User: The target is an RlpA-like double-psi beta-barrel domain-containing protein from Nocardioides.

Target sequence: MLLTALALAFSGLTAASAPATSDTPRTVLFNMYAHGYAKPRTIYLSANAGPYLKKLAWDDWGSATTVAEGVYVSDCASCSPPKRRTATVTLSKPVVCTHGEGKGLRTYRKAVVTLSGPDRGSTGTTFRIPAGCP

Starting antibody Fv, numbered sequentially along each chain: VH: QVQLVQSGAEVKKPGASVKVSCKASGYTFTNYDINWVRQAPGQGLEWMGNILPLLPHTNYNEKFKNRVTMTRDTSTSTVYMELSSLRSEDTAVYYCARLSPRGLDYWGQGTLVTVSS VL: DIVMTQSPDSLAVSLGERATINCKSSQSLLNSDVGKNLLTWYQQKPGQPPKLLIYWASKRESGVPDRFSGSGSGTDFTLTISSLQAEDVAVYYCQNYLSPVITFGGGTKVEIK

In silico complex, binder last:
């Protein structure tokens, strides 16, 4: 069993070897409230529940570059119903945080979103969203 | 440092339109909603709507939604609020303010719009 | 829309005495995803834009004096000025931002008695 004493861990018997060390720290993406989530299914683009990405399915989480597919939802005040577009999120440039609320966690410094066009045959949109240590 | 600078005071006749600008600096313009809040003389604060410049994406107070338009120009880091079909009760100071996880953390200096015959 | 109700409408307090301002919301302002009440207090002096004082119901913004404190959760919130100073004469507003529609309390004018 896993967490039986850290001393057993250095003998190579740890099942969890939960590293008190930071060699392979847990990888998260921070939201704008500085909470870190691994493989977030939802990313909000506004502080008060405006537009967001949902149903994100991540491929190869923790790699130097990781990609999710999901859905963009535009809660447009002048729209009815809200517009939905296919979204691809690409995270890259991993970093281990050394300060602040993210200290000891690994995250990505770059986050790029690509949305499908609003209409069939329309050109999609690519933009950066906030990323990095909080 | 974060700063929001608004265009100057306007005097308008009933039925006209006004367009107020709010130029942002000191932060990544596209990452934060800009909200418009007005204050009639001697009155409280009234939210008019917001714009997230990233896309853009707008939400309008139902009270104004047929008369207000919010736009942005990312090349100048500027948002605009246009209010049409002006009435005397639209006389107010109009503020832009940035929304963060803490709330409306930075405010413009305000723009007085006076609507009179 | 979330209705924000402030009381009292005005308040006269002697220098060095406590001022207490109440704010009620028509529904809980707790954002369960982040564990914070999305309630902010502003101070507005004549001829100036509002200034953020307290966020998440109880957290002081940087540079705000210790005499300002916020408390409460869910639907009932309080702003307290523990020892009123002359420069604290202002109108105070509570504000919710739980949804894209922002609403403010009606304001409380604080004066020296």
């Amino acid at each position: 069993m896993l967490l039986t004493a850290l001393a057993l861990a250095f003998s190579g018997l740890t099942a969890a070897s939960a590293p008190a060390t930071s060699d392979t720290p847990r990888t998260v993406l921070f939201n704008m409230y500085a909470h870190g989530y691994a493989k977030p299914r939802t990313i909000y683009l506004s502080a008060n529940a405006g537009p967001y990405l949902k149903k994100l399915a991540w491929d190869d989480w923790g790699s130097a570059t990781t990609v999710a597919e999901g859905v963009y939802v535009s809660d447009c005040a002048s729209c009815s119903p809200p517009k939905r577009r296919t979204a691809t999120v690409t995270l890259s440039k991993p970093v281990v945080c050394t300060h602040g609320e993210g200290k000891g966690l690994r995250t990505y410094r770059k986050a790029v979103v690509t949305l499908s066009g609003p209409d069939r045959g329309s050109t999609g949109t690519t933009f950066r969203i906030p990323a990095g240590c909080p | 440092q974060v700063q929001l600078v608004q265009s100057g005071a306007e005097v308008k006749k009933p039925g006209a339109s006004v367009k107020v600008s709010c130029k942002a600096s000191g932060y990544t313009f596209t990452n934060y909603d800009i909200n418009w809040v007005r204050q009639a003389p001697g009155q409280g604060l009234e939210w008019m709507g917001n714009i997230l410049p990233l896309l853009p994406h707008t939400n309008y107070n139902e009270k104004f939604k047929n008369r207000v338009t919010m736009t942005r120009d990312t090349s100048t880091s500027t948002v605009y609020m246009e209010l049409s079909s002006l009435r005397s009760e639209d006389t107010a100071v109009y503020y832009c303010a940035r929304l963060s996880p803490r709330g409306l953390d930075y405010w413009g200096q305000g723009t007085l719009v006076t609507v009179s015959s | 829309d979330i209705v924000m109700t402030q009381s009292p409408d005005s308040l006269a307090v002697s220098l060095g005495e406590r001022a207490t301002i109440n704010c009620k919301s028509s529904q809980s302002l707790l954002n369960s995803d982040v564990g914070k009440n999305l309630l902010t207090w502003y101070q507005q002096k004549p001829g100036q834009p509002p200034k953020l004082l307290i966020y998440w119901a109880s957290k002081r913004e940087s540079g705000v004096p210790d005499r300002f404190s916020g408390s409460g959760s869910g639907t009932d919130f309080t702003l307290t000025i523990s020892s009123l100073q002359a420069e604290d004469v202002a109108v105070y507003y509570c504000q919710n931002y739980l949804s894209p529609v922002i609403t403010f309390g009606g304001g409380t004018k604080v004066e020296i008695k």

Model: All structures and binding changes here are computed predictions, and none is confirmed by measurement.

User: The first variant is light D33G, in CDR-L1, where the aspartate makes a backbone hydrogen bond to target Y37. What's the predicted effect on binding?

Model: Neutral. The glycine only grazes Y37, and heavy H57 loses contact with target C76, which suggests that neither contact matters much here. The starting design remains the reference, the best so far, on which each variant is built.

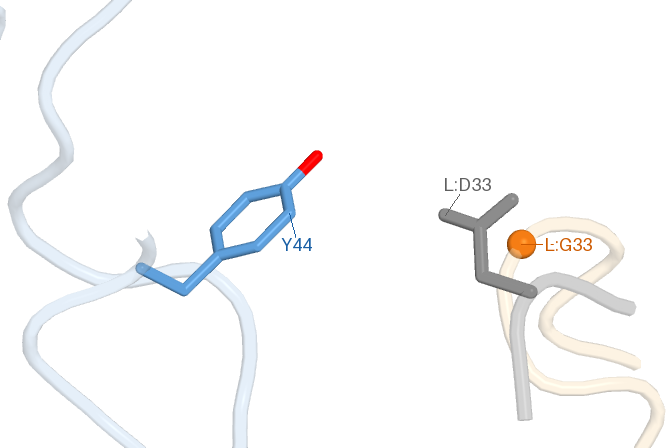
Light D33G near target Y44, with the old side chain gray, the new one orange and the target blue. Each close-up shows one of several predicted models, with close polar atoms joined by dashes; the description keeps to bonds found in a majority of the models.

User: Take heavy N31F+T58K+P101K. N31 rests on target P130, T58 brushes target C76, and P101 lies against target M32 and Y33. Is this predicted to be a weaker binder?

Model: Yes, weaker. Heavy F31 adds target I129, K58 skims C76 and S78, and K101 keeps the proline's partners. A flexible, charged lysine may suit that largely nonpolar patch poorly, but the three edits can't be separated.

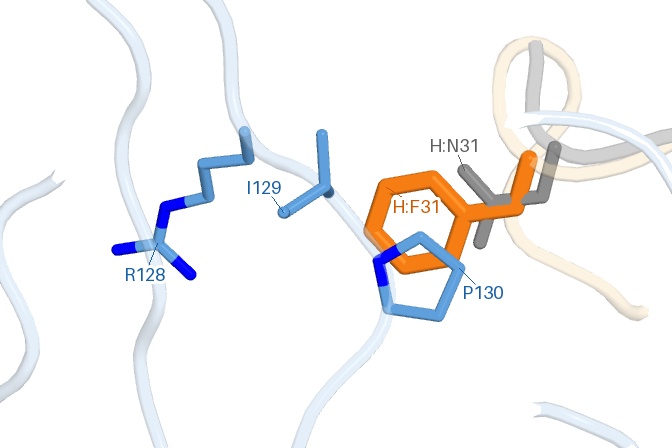
Heavy N31F with target R128, I129 and P130.

User: In heavy L52N + light V34P, the leucine touches target L45 and P51, and the valine target Y33. Where does the variant land relative to the reference?

Model: Below it, by prediction. Heavy N52 keeps P51 but loses L45. Light P34 holds Y33 and adds a backbone hydrogen bond to target H35, while light D33 loses its bond to target Y37 and heavy H57 leaves target S74. A polar amide is probably a poor substitute for leucine against L45, though the proline may also contribute.

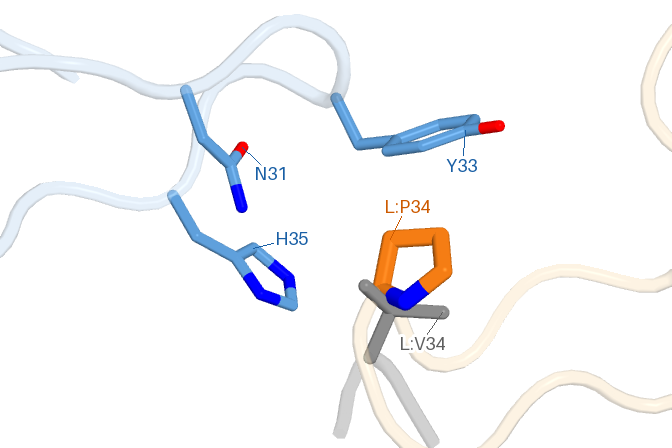
Light V34P with target N31, Y33 and H35.

User: What's the predicted effect of heavy D33A+L55S + light S99I? Heavy D33 hydrogen-bonds to target S46, heavy L55 sits against target Y72 and F127, and light S99 makes a backbone bond to target N48.

Model: Strongly negative. Light I99 keeps that backbone bond, but heavy A33 has no stable contact, heavy S55 hardly reaches the two rings, and heavy L99 loses N48. Giving up a hydrogen bond and a hydrophobic contact together is the likely cost.

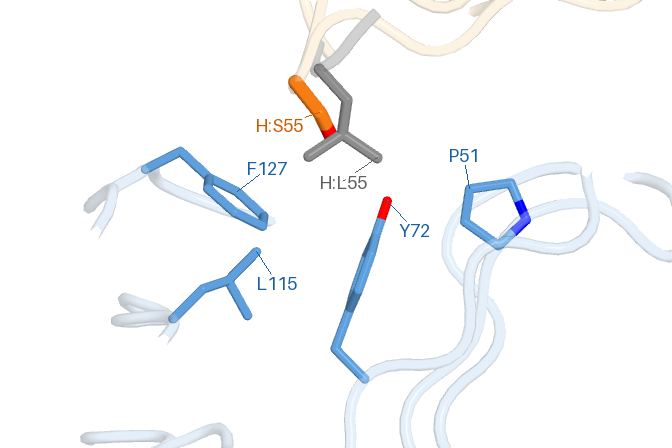
Heavy L55S with target P51, Y72, L115 and F127.

User: Heavy L99, in CDR-H3, nestles against target A47 and N48. Does heavy L99F weaken predicted binding?

Model: It does. Phenylalanine touches the same two residues, but light S99 loses its backbone bond to N48. Both chains meet this target loop, and a bulky ring may leave too little room for that arrangement.

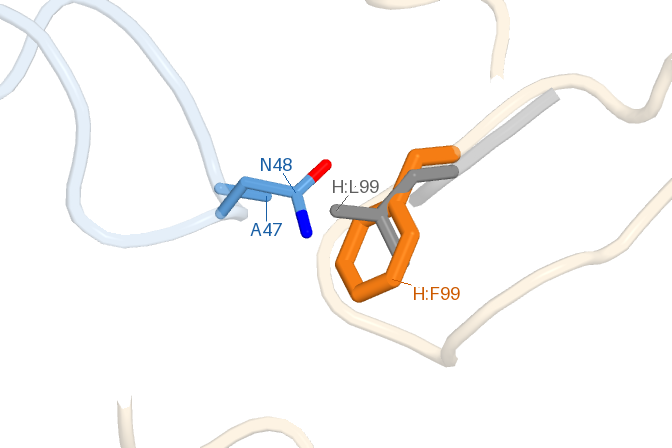
Heavy L99F with target A47 and N48.

User: Heavy L55V+L99P replaces the leucine on target Y72 and F127 and the one on target A47 and N48. Where does it land?

Model: Far below the reference in the predictions. The complex can't be modelled with confidence, so there are no new contacts to read. Valine has less reach and proline constrains the backbone, and either could be responsible.

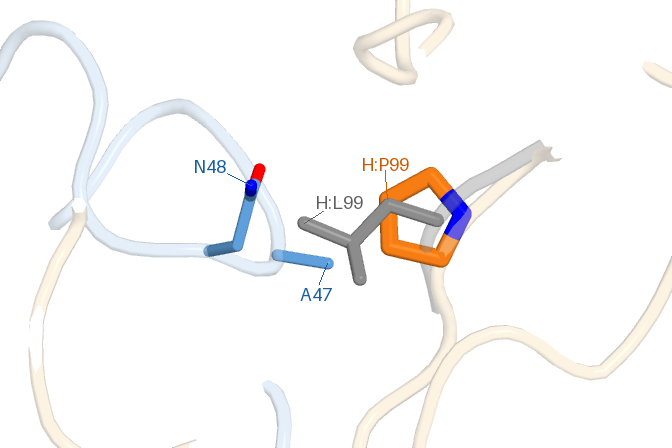
Heavy L99P with target A47 and N48.

User: Now heavy N31Y + light S99G. The asparagine touches target P130, and the serine has its backbone bond to target N48. What's the predicted effect?

Model: Positive, and this becomes the reference. Heavy Y31 covers target I129 as well as P130, and light G99 keeps the bond, which needs no side chain. The ring plausibly buries more nonpolar surface, while glycine may let CDR-L3 settle more easily. Neither edit can be credited alone.

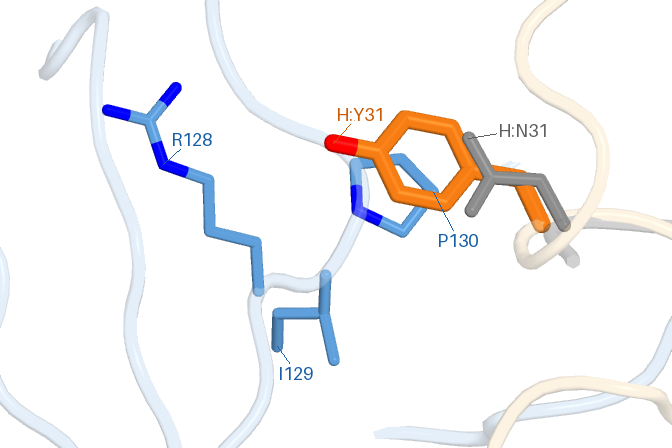
Heavy N31Y with target R128, I129 and P130.

User: Light P100, in CDR-L3, leans on target A49. Is light P100T expected to bind more weakly?

Model: Not weaker; stronger, in fact, by prediction. Threonine keeps A49 and reaches target C76 and A77. Light V101 also gains A77, although heavy H57 lets go of C76. Removing the proline ring probably frees CDR-L3 to span both target loops. The edit joins the reference.

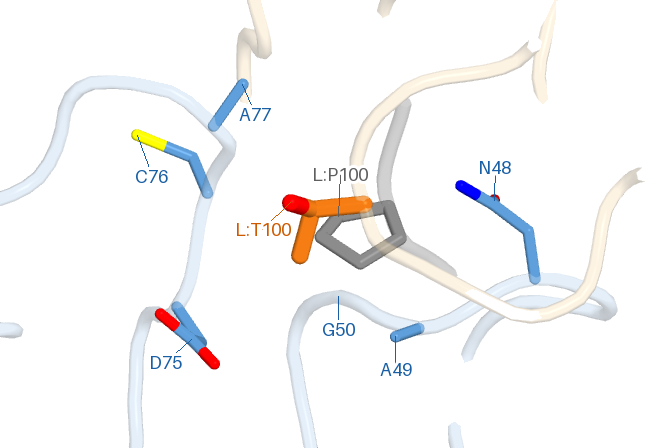
Light P100T, the old binder laid onto the new pose, with target N48, A49, G50, D75, C76 and A77.

User: For heavy P56A+T58I, in CDR-H2, the proline has no lasting target contact and the threonine only brushes target C76. Where does this one land?

Model: Below the reference, as modelled. Neither new residue holds a contact. Heavy L52 picks up target P51, but light T100 loses C76 and light V101 loses target A77. The effect looks indirect, perhaps because the proline helps shape CDR-H2.

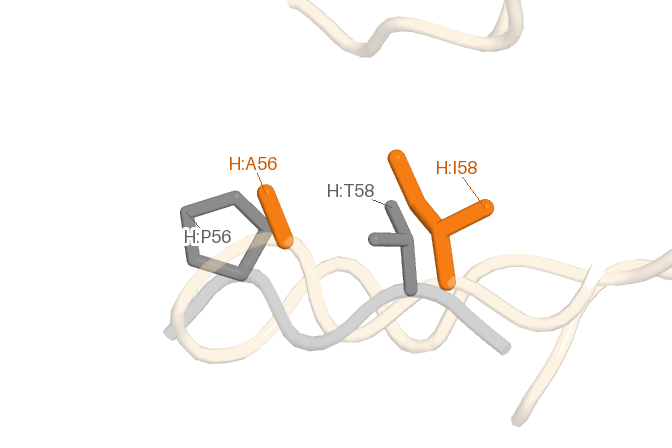
Heavy P56A and T58I, with no target residue close enough to be drawn.

User: What's the predicted effect of heavy L99M, at the leucine against target A47 and N48?

Model: Negative. Methionine makes only glancing contact with both, and a new contact between heavy L55 and target P51 doesn't compensate. Since phenylalanine also falls short here, the site seems to need leucine's compact, branched shape as well as its hydrophobicity.

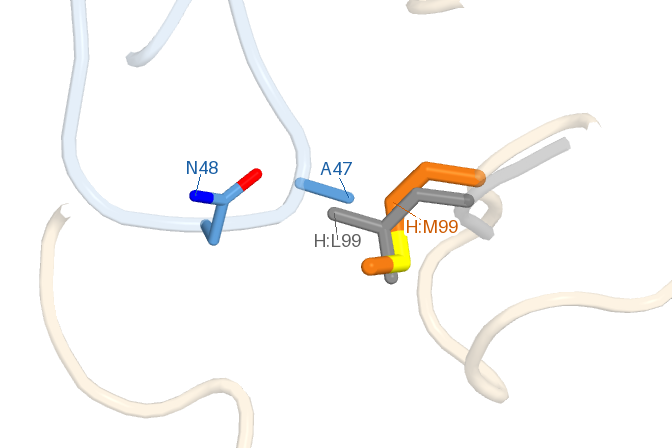
Heavy L99M with target A47 and N48.

User: In the reference, heavy L52 touches target L45. Does heavy L52Y make a weaker binder in the predictions?

Model: Yes, much weaker. The tyrosine leaves L45, lies against target S46, G50 and P51, and hydrogen-bonds to target N48. Meanwhile heavy D33 loses its bond to S46, light D33 loses a bond to target Y44, and light T100 comes off target A49. The large ring seems to make its own contacts at the expense of others across the interface.

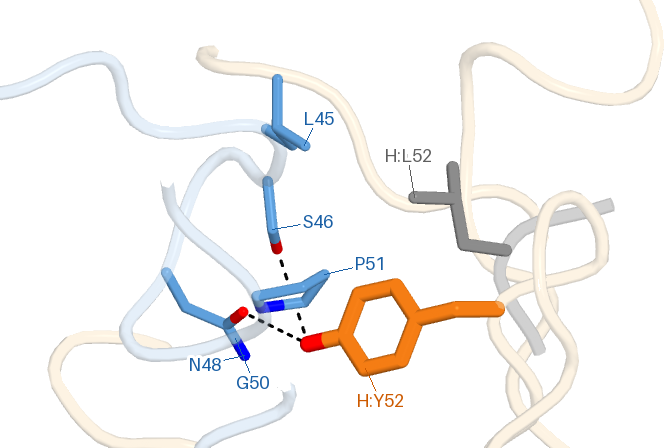
Heavy L52Y with target L45, S46, N48, G50 and P51.

User: Consider heavy I34M+P56A + light Y97H. Neither heavy residue has a steady contact, and the tyrosine skims target Y33, A47, N48 and A49. How does it stand against the reference?

Model: It's predicted to fall below. Heavy M34 and A56 stay off the target, and light H97 skims the same residues except A49. Light T100 gains a backbone bond to N48, while light V101 loses target A77. These small shifts don't identify a cause, though P56A is shared with an earlier losing variant.

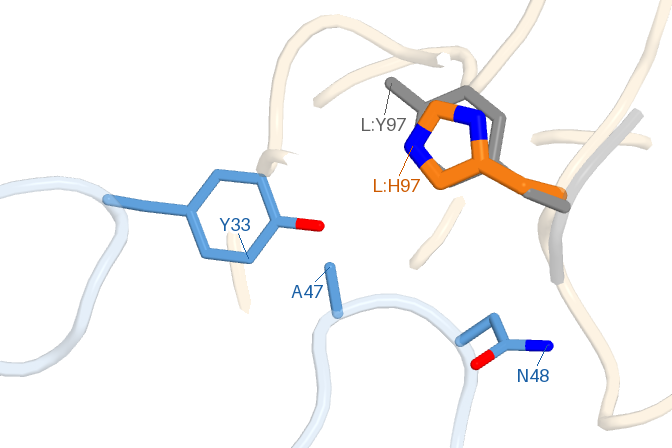
Light Y97H with target Y33, A47 and N48.

User: Next is heavy Y31F+H57Q + light L38I. Heavy Y31 covers target I129 and P130, and light L38 touches target Y33. Heavy H57 lies against target P51 and S74, hydrogen-bonding to S74 and the target D75 backbone. What's the predicted effect?

Model: Strongly negative. Heavy F31 adds target R128, and light I38 keeps Y33. Heavy Q57 keeps P51 and S74 and adds target C76, but its hydrogen bonds go to target Y72 and the S74 backbone. Light T100 loses C76, and light V101 loses target A77. Losing the histidine's bonding geometry is a plausible cause, though it isn't isolated.

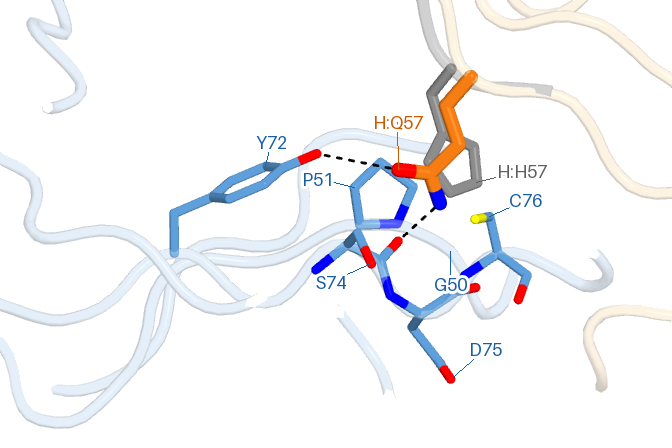
Heavy H57Q with target G50, P51, Y72, S74, D75 and C76.

User: Heavy L52Y+H57M replaces the leucine on target L45 and the histidine bonded to target S74 and D75. Is weaker binding expected?

Model: Yes, far weaker binding is predicted. Heavy Y52 touches L45 and target P51 and bonds to the L45 backbone. Heavy M57 spreads over target G50, P51, S74, C76 and C79, but without the histidine's hydrogen bonds. The bonds from heavy N59 to the target A77 backbone and from light D33 to target Y44 also disappear. L52Y is very costly alone, so the methionine's share is unclear.

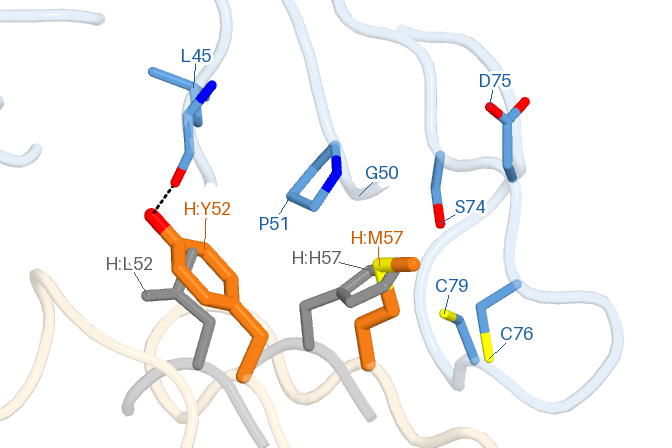
Heavy L52Y and H57M with target L45, G50, P51, S74, D75, C76 and C79.

User: In heavy Y31I + light G99S, the tyrosine covers target I129 and P130, and the glycine makes backbone bonds to target N48 and A49. Where does the variant land?

Model: Below the reference, as computed. Heavy I31 reaches only P130, and light S99 keeps only the N48 bond. Each edit gives up a contact, which supports the aromatic ring and the glycine as a pair without showing which matters more.

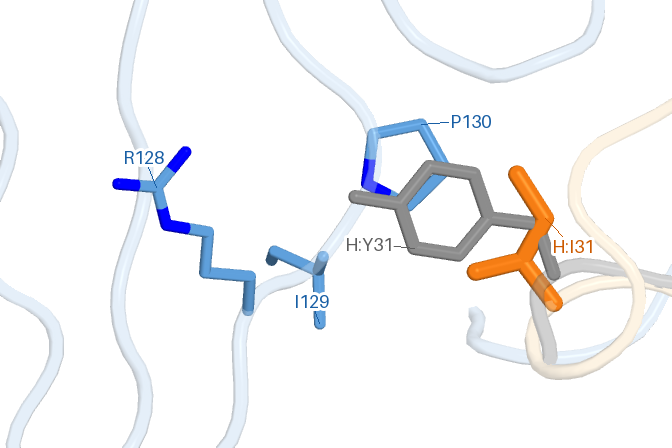
Heavy Y31I with target R128, I129 and P130.

User: What's the predicted effect of heavy T30I+T58I + light Y97H? T30 has no stable contact, T58 brushes target C76, and Y97 skims target Y33, A47, N48 and A49.

Model: Positive, so all three are carried forward. The isoleucines add no contacts, but light H97 now sits firmly against A47. Heavy N50 gains a hydrogen bond to N48, heavy Y31 reaches target R128, and heavy H57 reaches target G50. The smaller ring may let the target loop seat more closely. Yet T58I and Y97H each appear in a losing variant with heavy P56A, so their value may depend on the accompanying edits.

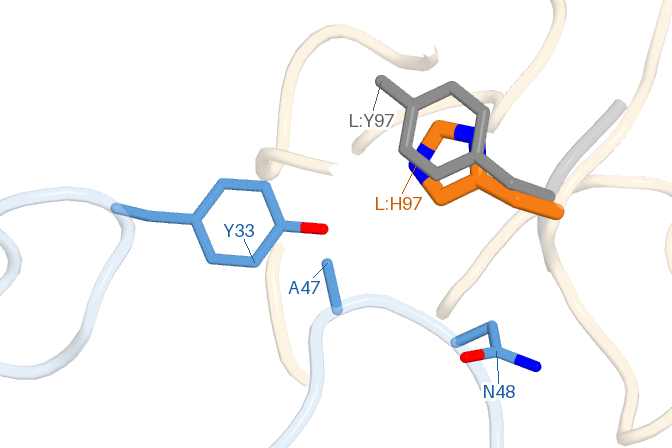
Light Y97H with target Y33, A47 and N48.

User: Heavy P101 lies against target M32 and Y33. Is heavy P101R predicted to weaken binding?

Model: Yes, greatly. Arginine only grazes M32 and target A47, and the binder shifts on the target. Heavy L52 gains target P51, but hydrogen bonds are lost from heavy N50 to target N48, heavy H57 to target S74, and light D33 to target Y44. Together with the earlier lysine variant, this suggests that the patch prefers a compact, nonpolar residue to a long, charged one.

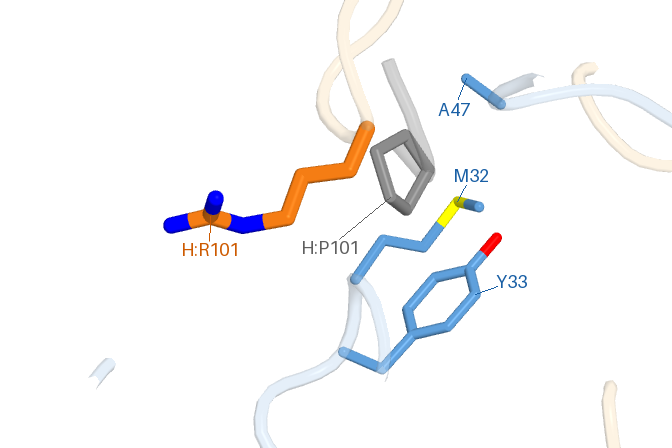
Heavy P101R with target M32, Y33 and A47.

User: Which design is best overall?

Model: The one with heavy T30I+N31Y+T58I + light Y97H+S99G+P100T. It's predicted to bind far better than the start, with a confidently modelled interface.

Its sequence: VH: QVQLVQSGAEVKKPGASVKVSCKASGYTFIYYDINWVRQAPGQGLEWMGNILPLLPHINYNEKFKNRVTMTRDTSTSTVYMELSSLRSEDTAVYYCARLSPRGLDYWGQGTLVTVSS VL: DIVMTQSPDSLAVSLGERATINCKSSQSLLNSDVGKNLLTWYQQKPGQPPKLLIYWASKRESGVPDRFSGSGSGTDFTLTISSLQAEDVAVYYCQNHLGTVITFGGGTKVEIK

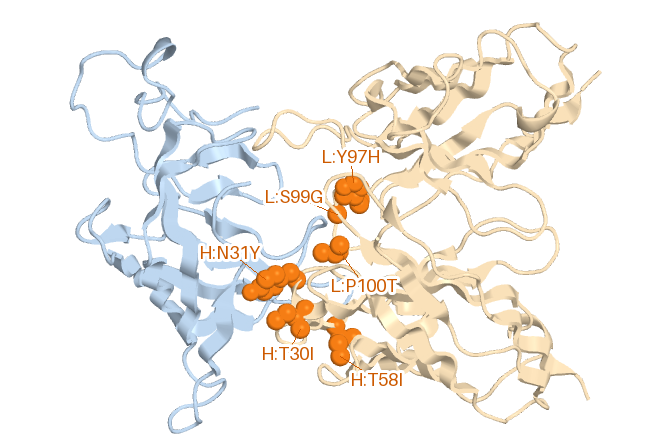
The whole final complex, target pale blue and binder pale orange, with side chains that differ from the start as orange spheres.

User: What does this target want from a binder?

Model: The predictions favor a close fit around the target loop from L45 to A49. That means leucines at heavy 52 and 99, hydrogen bonds from heavy D33 to target S46 and heavy N50 to target N48, and backbone bonds from light G99, with light H97 alongside. Threonine at light 100, the only gain isolated to one edit, links this loop to target C76 and A77, next to the hydrogen bonds of heavy H57 and N59.

Around that core, they favor nonpolar contacts: tyrosine at heavy 31 over target R128 to P130, heavy L54 and L55 on target F127, and heavy P101 with light V34, L38 and W56 around target Y33.

They disfavor bulky rings at heavy 52 and 99, methionine at heavy 99, and long positive side chains at heavy 101. Less certainly, because the edits come in groups, they also disfavor shrinking heavy L55 or replacing heavy D33, P56 or H57. A residue that touches more of the target can still lower predicted binding when it displaces the contacts around it.